Pairing a minibinder with the edge of a fibromodulin-like protein

The edge of a β-sheet poses a double chemical problem. Its exposed backbone needs hydrogen-bond partners to replace water, while the surrounding side chains, some oily and some charged, each need a compatible neighbour. Here the edge belongs to a fibromodulin-like protein from Uranotaenia lowii, possibly a single domain of it, and the partner is a 66-residue minibinder. All structures and effects on binding described here are inferred by computation, not observed in experiments.

Target sequence: MPVNFTSSKAVFLRRLKTLHMVNCGLTNLDVSSWNFPSLESLIVSHNQLIAIPVGLGKFRSLTNLNIDYNEIECFDFSQFKGLDNLEHLSVGHNKVQELIAGDSTLLASLISLKLNFNRLEDLEALPLQDLPALESLDLSGNNLPWCQTYDLFLGTGKRFALYANPFNCSDEIE

Starting binder: GRKLLNLAPKEDYKLKLTRDKKTGDVTLILINIKTKKVIIELVIPADEVEDPDEFFDEIIKALSES

The predicted pose of the binder on its target:
């Protein structure tokens, strides 16, 4: 039986800034009915989530979202619509094979994106034009062709990590 | 007897929910961010957590603004 936190009118946590739900055995998460207007940080790492949580876009104050160490296979940028202040997004150590960029993919404040240790094979759907504030991109530990991926970011001024991806570079400098 | 939630209206809070891997017991900790004081620390026995998805959703909804 859940603990009843609503027995007093003082129970409403309007000023909740940080919510950690780590190692909670979650397989699904729908936050559409959650109302935390001041929430700045949501950490739901080390669960068994099979999809990005549904209903995130109403957390207008959210700056940090961490979904590391889950079972996510599909990463759709449109699922973060409405997170105008999101600065740090981490979906490392998942099973992401596919990036999807729909119509509403702008993440105007996103500084850091971590997709390390997933199963990515290409970045054709990565919407860099919709990530104008992006400074750091961690793609380490995927199945990306290292040299082709490096060439995509060369000259963009962004920091990116490609450690532990298949090396396919020519070493013809002999 | 509920010593729940004499929360100061102008202070900021952090909520942590974790599940023990061995027992399945859930620890709920509410912390005042400024003072670092633990306001609430509850242990919920594993036999009350039959479906984690429903259980955690019900707890969080109860804490959220209606």
């Amino acid at each position: 039986m859940p603990v009843n936190f609503t027995s007093s009118k003082a129970v409403f946590l309007r000023r909740l800034k940080t919510l950690h739900m780590v190692n909670c055995g979650l397989t699904n998460l729908d936050v559409s009915s959650w109302n935390f207007p001041s929430l700045e940080s949501l950490i739901v790492s080390h669960n068994q989530l099979i999809a990005i949580p549904v209903g995130l876009g109403k957390f207008r104050s959210l700056t940090n979202l961490n979904i590391d160490y889950n079972e996510i296979e599909c990463f759709d940028f449109s699922q973060f619509k409405g997170l105008d202040n999101l600065e740090h997004l981490s979906v490392g150590h998942n099973k992401v094979q596919e990036l999807i960029a729909g119509d509403s993919t702008l993440l105007a404040s996103l500084i850091s994106l971590k997709l390390n240790f997933n199963r990515l094979e290409d970045l054709e759907a990565l919407p860099l034009q919709d990530l104008p504030a992006l400074e750091s991109l961690d793609l380490s530990g995927n199945n990306l062709p290292w040299c082709q991926t490096y060439d995509l970011f060369l000259g963009t001024g962004k920091r990116f990590a490609l450690y532990a991806n298949p090396f396919n570079c020519s070493d013809e400098i002999e | 007897g509920r010593k729940l939630l004499n929360l100061a209206p102008k202070e900021d809070y952090k909520l942590k929910l974790t599940r023990d891997k061995k027992t399945g017991d859930v620890t709920l900790i509410l912390i005042n961010i400024k003072t670092k004081k633990v306001i609430i620390e509850l242990v919920i026995p594993a036999d009350e957590v039959e479906d984690p998805d429903e259980f955690f959703d019900e707890i969080i909804k109860a804490l959220s603004e209606s």

The binder's first strand pairs with the target backbone from Arg15 to Asn23. Its helix lies alongside, covering the target's Leu19, Met21, Leu26 and Trp34. Each round makes several changes to the parent, the best binder so far, and is compared with it.

Round 1, K21Y/D53E, ranks far worse, with no reliable bound arrangement predicted. In the parent, Lys21 rests against target Asn23, and Asp53 hydrogen-bonds to the target backbone at Thr27 and Asn28. Glutamate keeps the charge but is one carbon longer and may overshoot these partners, although the new tyrosine could also be responsible.

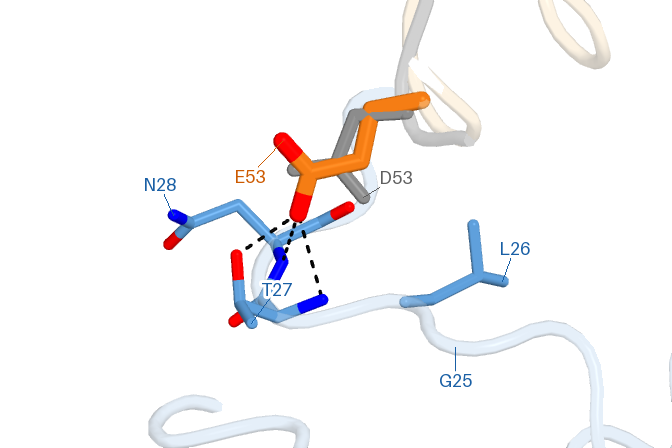
D53E beside target Leu26, Thr27 and Asn28, with the old side chain gray, the new one orange and target residues blue. Each close-up shows one of several predicted models, with close polar atoms joined by dashes; the text follows the consensus of the predictions, so the two can differ.

With F56N/A62H, round 2 also ranks far worse and yields no dependable complex. The binder's Phe56 covers target Met21, Cys24 and Leu26, a nonpolar patch that a small, polar asparagine would fill poorly. Its Ala62 only grazes the target, so losing the ring is the likelier cause.

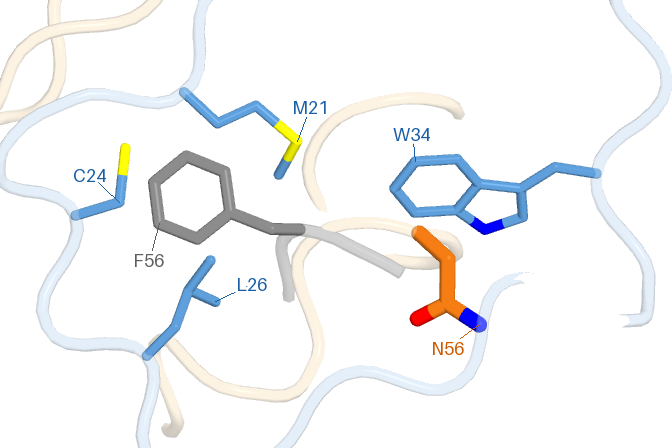
F56N near target Met21, Cys24 and Leu26, with the variant overlaid on the parent's pose.

Round 3 brings L5V/L17H/E65K and a far worse ranking, again without a credible docking. The parent's Leu17 pairs through its backbone with target His20 and Val22 while its side chain meets Met21. Histidine could keep the pairing but probably suits methionine less well. Shortening binder Leu5, which touches target Val11, may add to the loss.

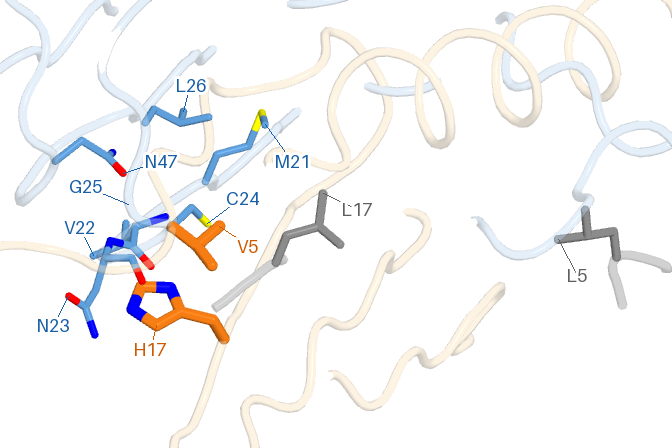
L17H and L5V, with target Met21, Val22 and Cys24 drawn and the variant overlaid on the parent's pose.

L7K/K10Q ranks worse in round 4. The binder's Gln10 hydrogen-bonds to target Arg15, as the backbone of its Lys10 does in the parent, but the new Lys7 gives up the leucine's contact with target Leu13. Binder Leu5 also leaves target Val11, and binder Leu63 loses its backbone bond to target Leu13. A charge at position 7 may unsettle this nonpolar corner.

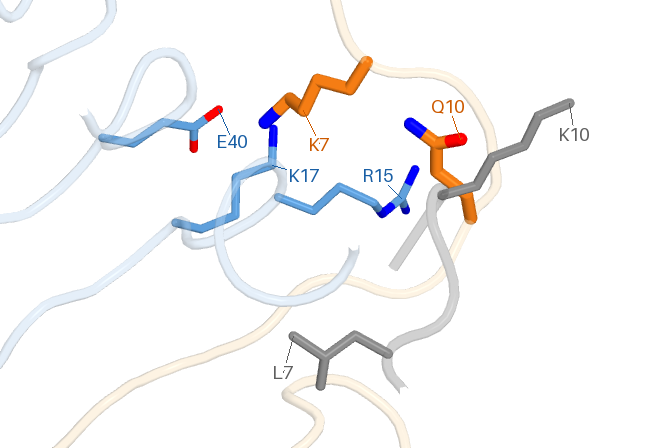
L7K and K10Q with target Arg15, Lys17 and Glu40, the parent overlaid on the new pose.

In round 5, I33Y/V43T/A62I ranks better and becomes the parent. The binder's Tyr33 lies against target Lys17, as the isoleucine does, while its Thr43 and Ile62 make no lasting contact. The binder resettles: Tyr13 gains target Arg15 and Leu16, Ser64 gains target Val11, and Leu5 and Leu7 lose their partners. The benefit may come from this new seating, but no single change can be credited.

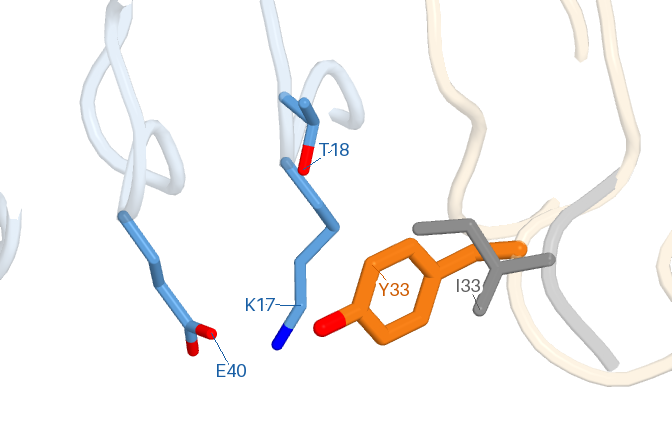
I33Y beside target Lys17, Thr18 and Glu40.

Round 6, P52G/S64V, ranks far worse, and its placement is uncertain. The parent's Pro52 sits against target Gly25, and its Ser64 hydrogen-bonds to the backbone of target Phe12. Glycine removes the proline's rigid ring and valine removes the serine's hydroxyl, so both ends of the helix may lose support.

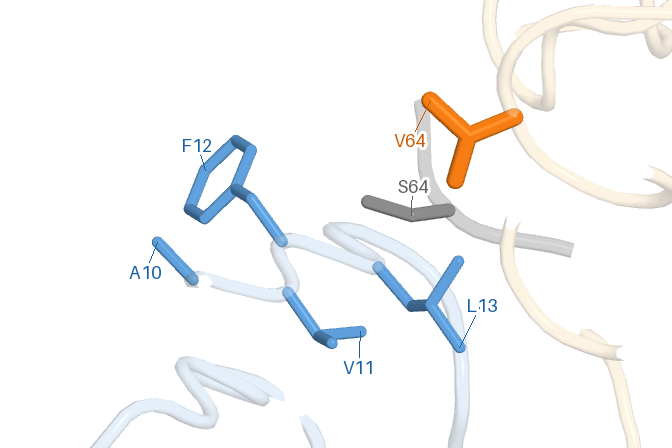
S64V beside target Val11, Phe12 and Leu13.

P9W/P52L likewise ranks far worse in round 7, with no trustworthy complex. The binder's Pro9 only brushes target Arg15, but its ring may help shape the loop. At position 52, leucine may fit against target Gly25 less neatly than proline does.

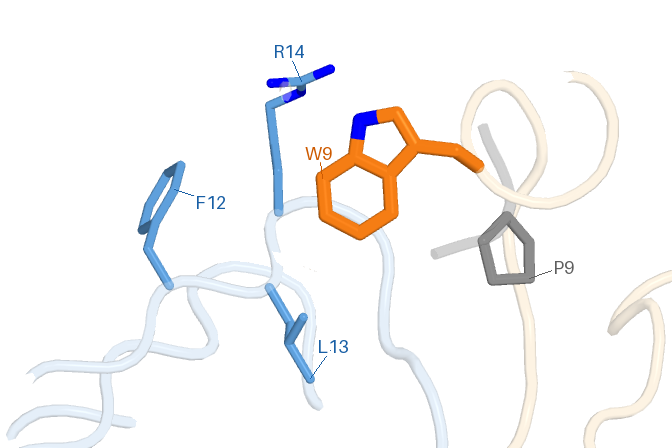
P9W near target Phe12, Leu13 and Arg14.

For D12Y/D53H/E65W, in round 8, the ranking is far worse and the binding mode unresolved. The parent's Asp12 and Glu65 form salt bridges with target Arg15 and Arg14, respectively, and its Asp53 bonds to the target's Thr27 loop. Aromatic rings replace these acids together, plausibly stripping away much of the charge complementarity.

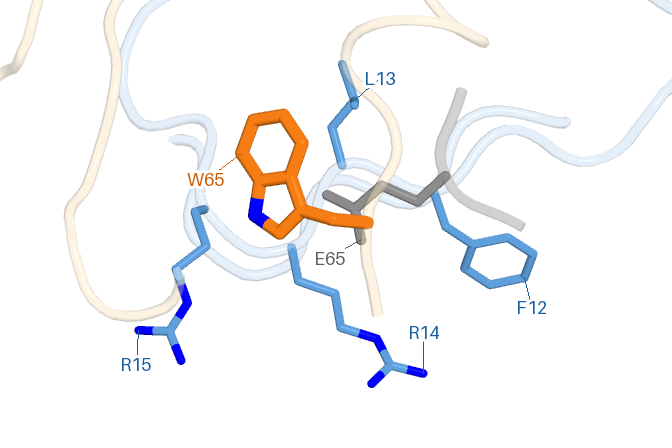
E65W beside target Phe12, Arg14 and Arg15.

Round 9 combines D12Y/D53E/I60R and ranks far worse. The binder's Tyr12 still touches target Arg15 but cannot form a salt bridge. Its Arg60 abandons target Trp34 and Phe36, which the isoleucine covers, and its Glu53 bonds around target Ser7 to Lys9 instead of Thr27. The helix has moved, perhaps because a charge at position 60 is costly to bury.

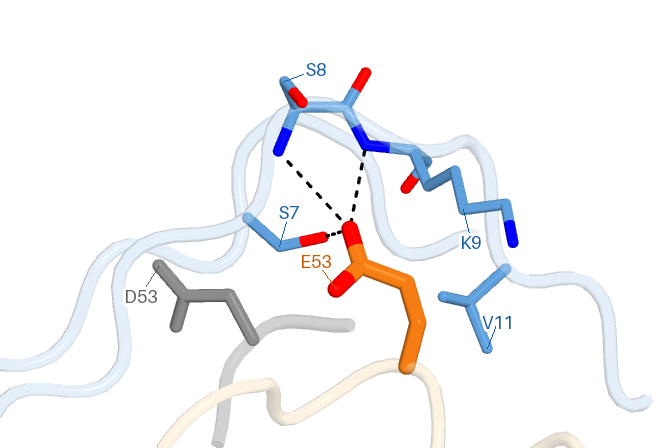
D53E near target Ser7, Ser8 and Lys9, with the parent overlaid on the new pose.

E11K/K16E/P52L ranks far worse in round 10. The binder's Lys11 remains marginal, and its Glu16 keeps the contact with target His20. Its Leu52, however, meets target Cys24 instead of Gly25, and the unchanged Asp53 loses its hydrogen bonds to target Thr27. The leucine may be dislodging its neighbour, though the charge reversals could matter too.

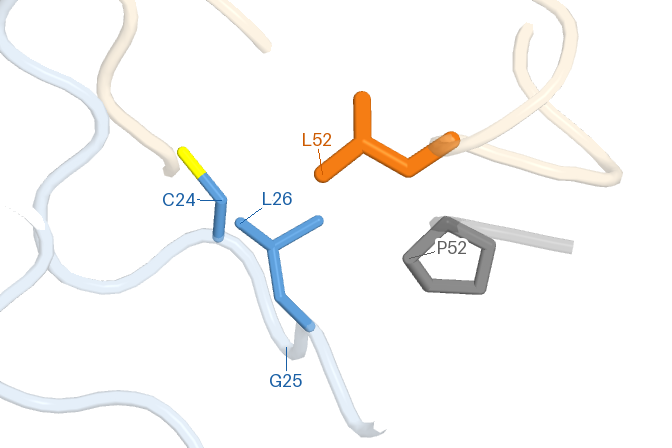
P52L beside target Cys24, Gly25 and Leu26.

Round 11, Y33E/D57N, ranks about level with the parent, which is retained. The binder's Glu33 stays against target Lys17 and adds a hydrogen bond to target Thr18, while its Asn57 turns a glancing contact with target Trp34 into a hydrogen bond. Such bonds may merely replace ones made with water.

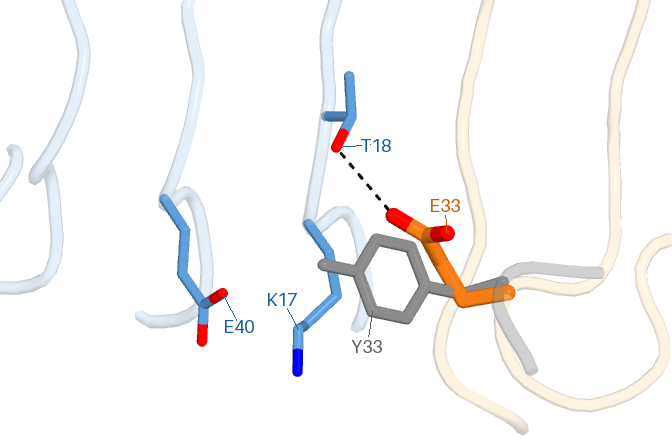
Y33E beside target Lys17, Thr18 and Glu40.

A far worse ranking follows E11K/L15W/S64F in round 12, with no convincing complex predicted. The parent's Leu15 pairs with the target backbone at Thr18 and His20 and rests on Leu19, where tryptophan may be too large. Phenylalanine at binder position 64 also adds bulk and removes the hydroxyl beside target Phe12.

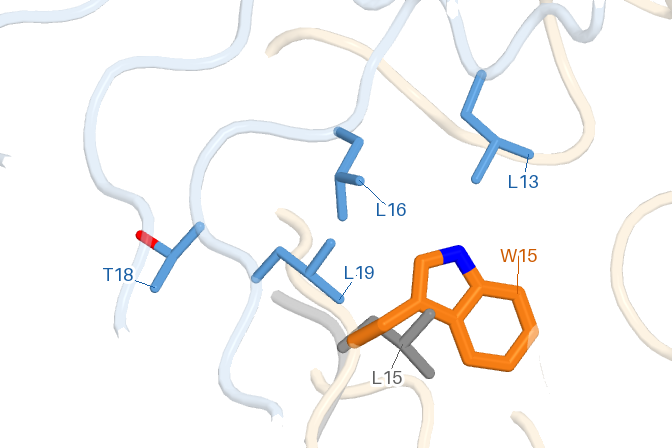
L15W near target Leu13, Leu16 and Leu19, with the variant overlaid on the parent's pose.

In round 13, R19E/D53R/S64L ranks far worse and finds no settled position. The parent's Arg19 ends the strand pairing at target Asn23 and leans on Cys24. Besides reversing that charge, the variant replaces the short hydrogen-bonding side chains of binder Asp53 and Ser64, and any of these changes could account for the result.

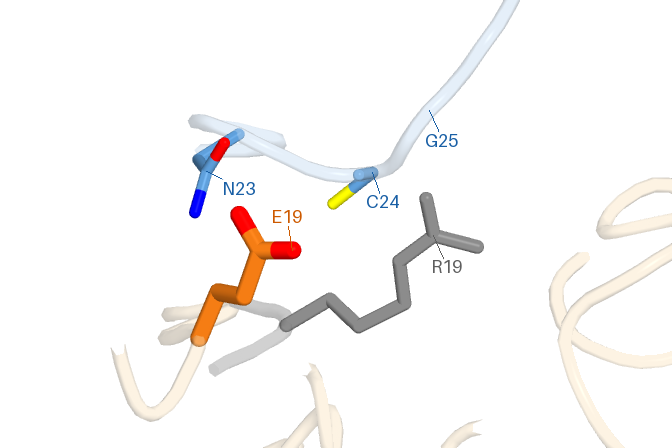
R19E near target Asn23, Cys24 and Gly25, with the variant overlaid on the parent's pose.

E11D/D12K/D53A ranks far worse in round 14, again with no reliable docking. Lysine at binder position 12 would face target Arg15 and Lys17 with a like charge. Alanine at position 53 has no side-chain oxygen to offer the target backbone at Thr27 and Asn28.

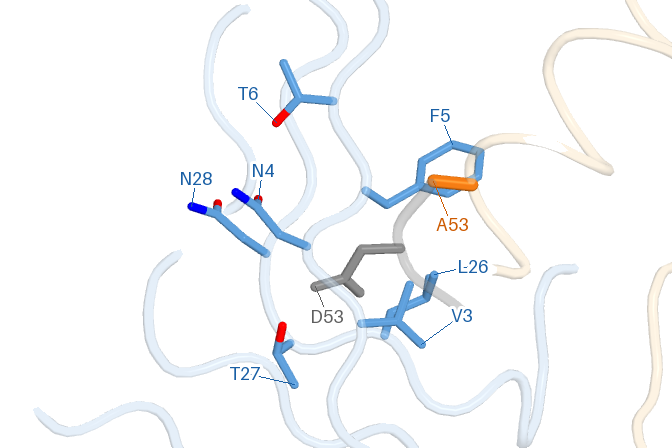
D53A with target Leu26, Thr27 and Asn28 among the residues drawn.

Round 15 makes the milder changes Y13F/D53Q and ranks worse. The binder's Phe13 preserves the strand pairing and adds contact with target Leu13. Its Gln53, though, leaves target Thr27 and Asn28 for Leu29 and Asp30, and its Ser64 and Glu65 lose their bonds to target Phe12. As with glutamate, the longer side chain appears to seek other partners.

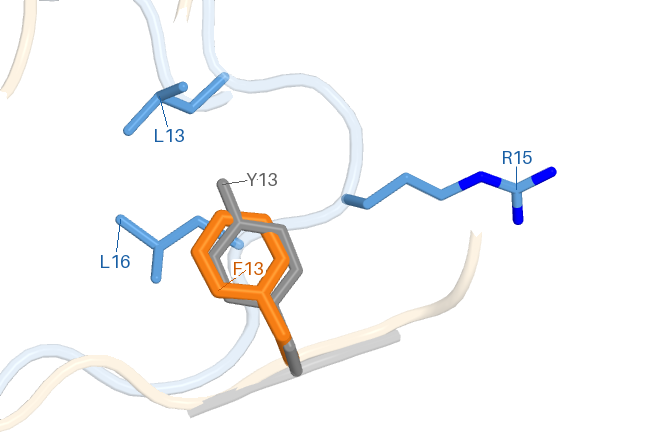
Y13F beside target Leu13, Arg15 and Leu16.

With Y33L/I60M/S66V, round 16 ranks far worse. The binder's Leu33 still meets target Lys17, its Met60 keeps target Trp34 and Phe36 and adds Leu19, and its Val66 skims target Arg14. The binder as a whole moves, parting its Leu17 from target Met21 and its Ser64 from target Val11. The new side chains' own contacts do not explain so large a drop.

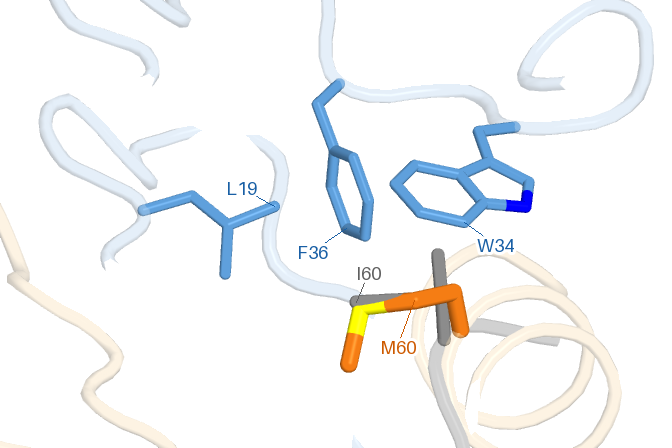
I60M near target Leu19, Trp34 and Phe36, with the parent overlaid on the new pose.

Round 17, L7I/L63F, ranks better and becomes the parent. The binder's Ile7, like the leucine before it, stays clear of the target, whereas its Phe63 settles against target Leu13, which Leu63 hardly reaches. Binder Ile60 gains target Leu19, Lys61 gains target Val11, and Tyr33 hydrogen-bonds to target Glu40. The larger ring probably fills spare room, though its effect is not isolated.

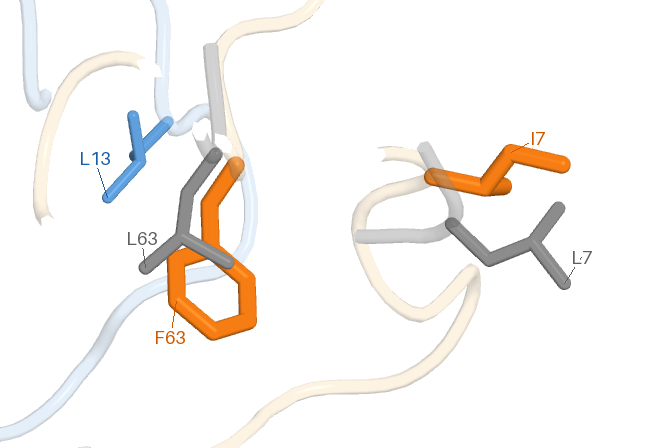
L63F and L7I with target Leu13.

This design is the best overall. It carries L7I/I33Y/V43T/A62I/L63F, ranks far better than the starting binder and has a confidently predicted interface.

Final binder: GRKLLNIAPKEDYKLKLTRDKKTGDVTLILINYKTKKVIIELTIPADEVEDPDEFFDEIIKIFSES

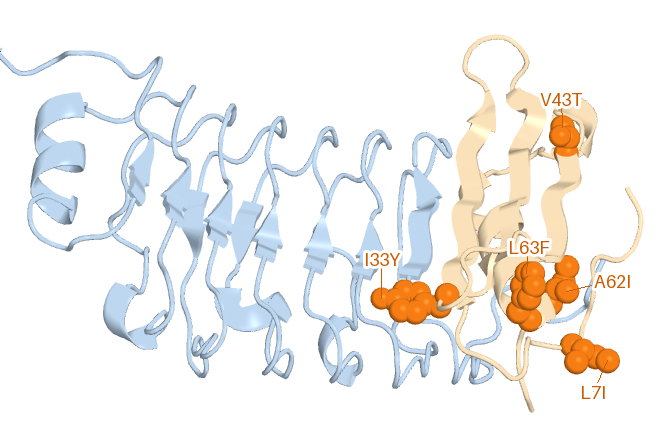
The final complex, with the target pale blue, the binder pale orange and side chains that differ from the start as orange spheres.

The predictions favor a binder strand paired along the target's edge, with leucines at positions 15 and 17 against target Leu19 and Met21. Beside it, they favor a nonpolar helix face: Phe56 over target Met21, Cys24 and Leu26, Ile60 over target Leu13, Leu19 and Trp34, and Phe63 against target Leu13. Binder position 33 seems more tolerant, as both tyrosine and glutamate serve beside target Lys17.

Around this core, the favored binder keeps Pro52 against target Gly25, the short Asp53 at target Thr27 and Asn28, and the small Ser64 at target Phe12. Every variant that alters one of these ranks lower, though always with other changes present. Binder Asp12 and Glu65 supply the acids for target Arg15 and Arg14. The predictions argue against removing those acids, placing polar groups in the nonpolar core, or crowding the paired strand and the ends of the helix.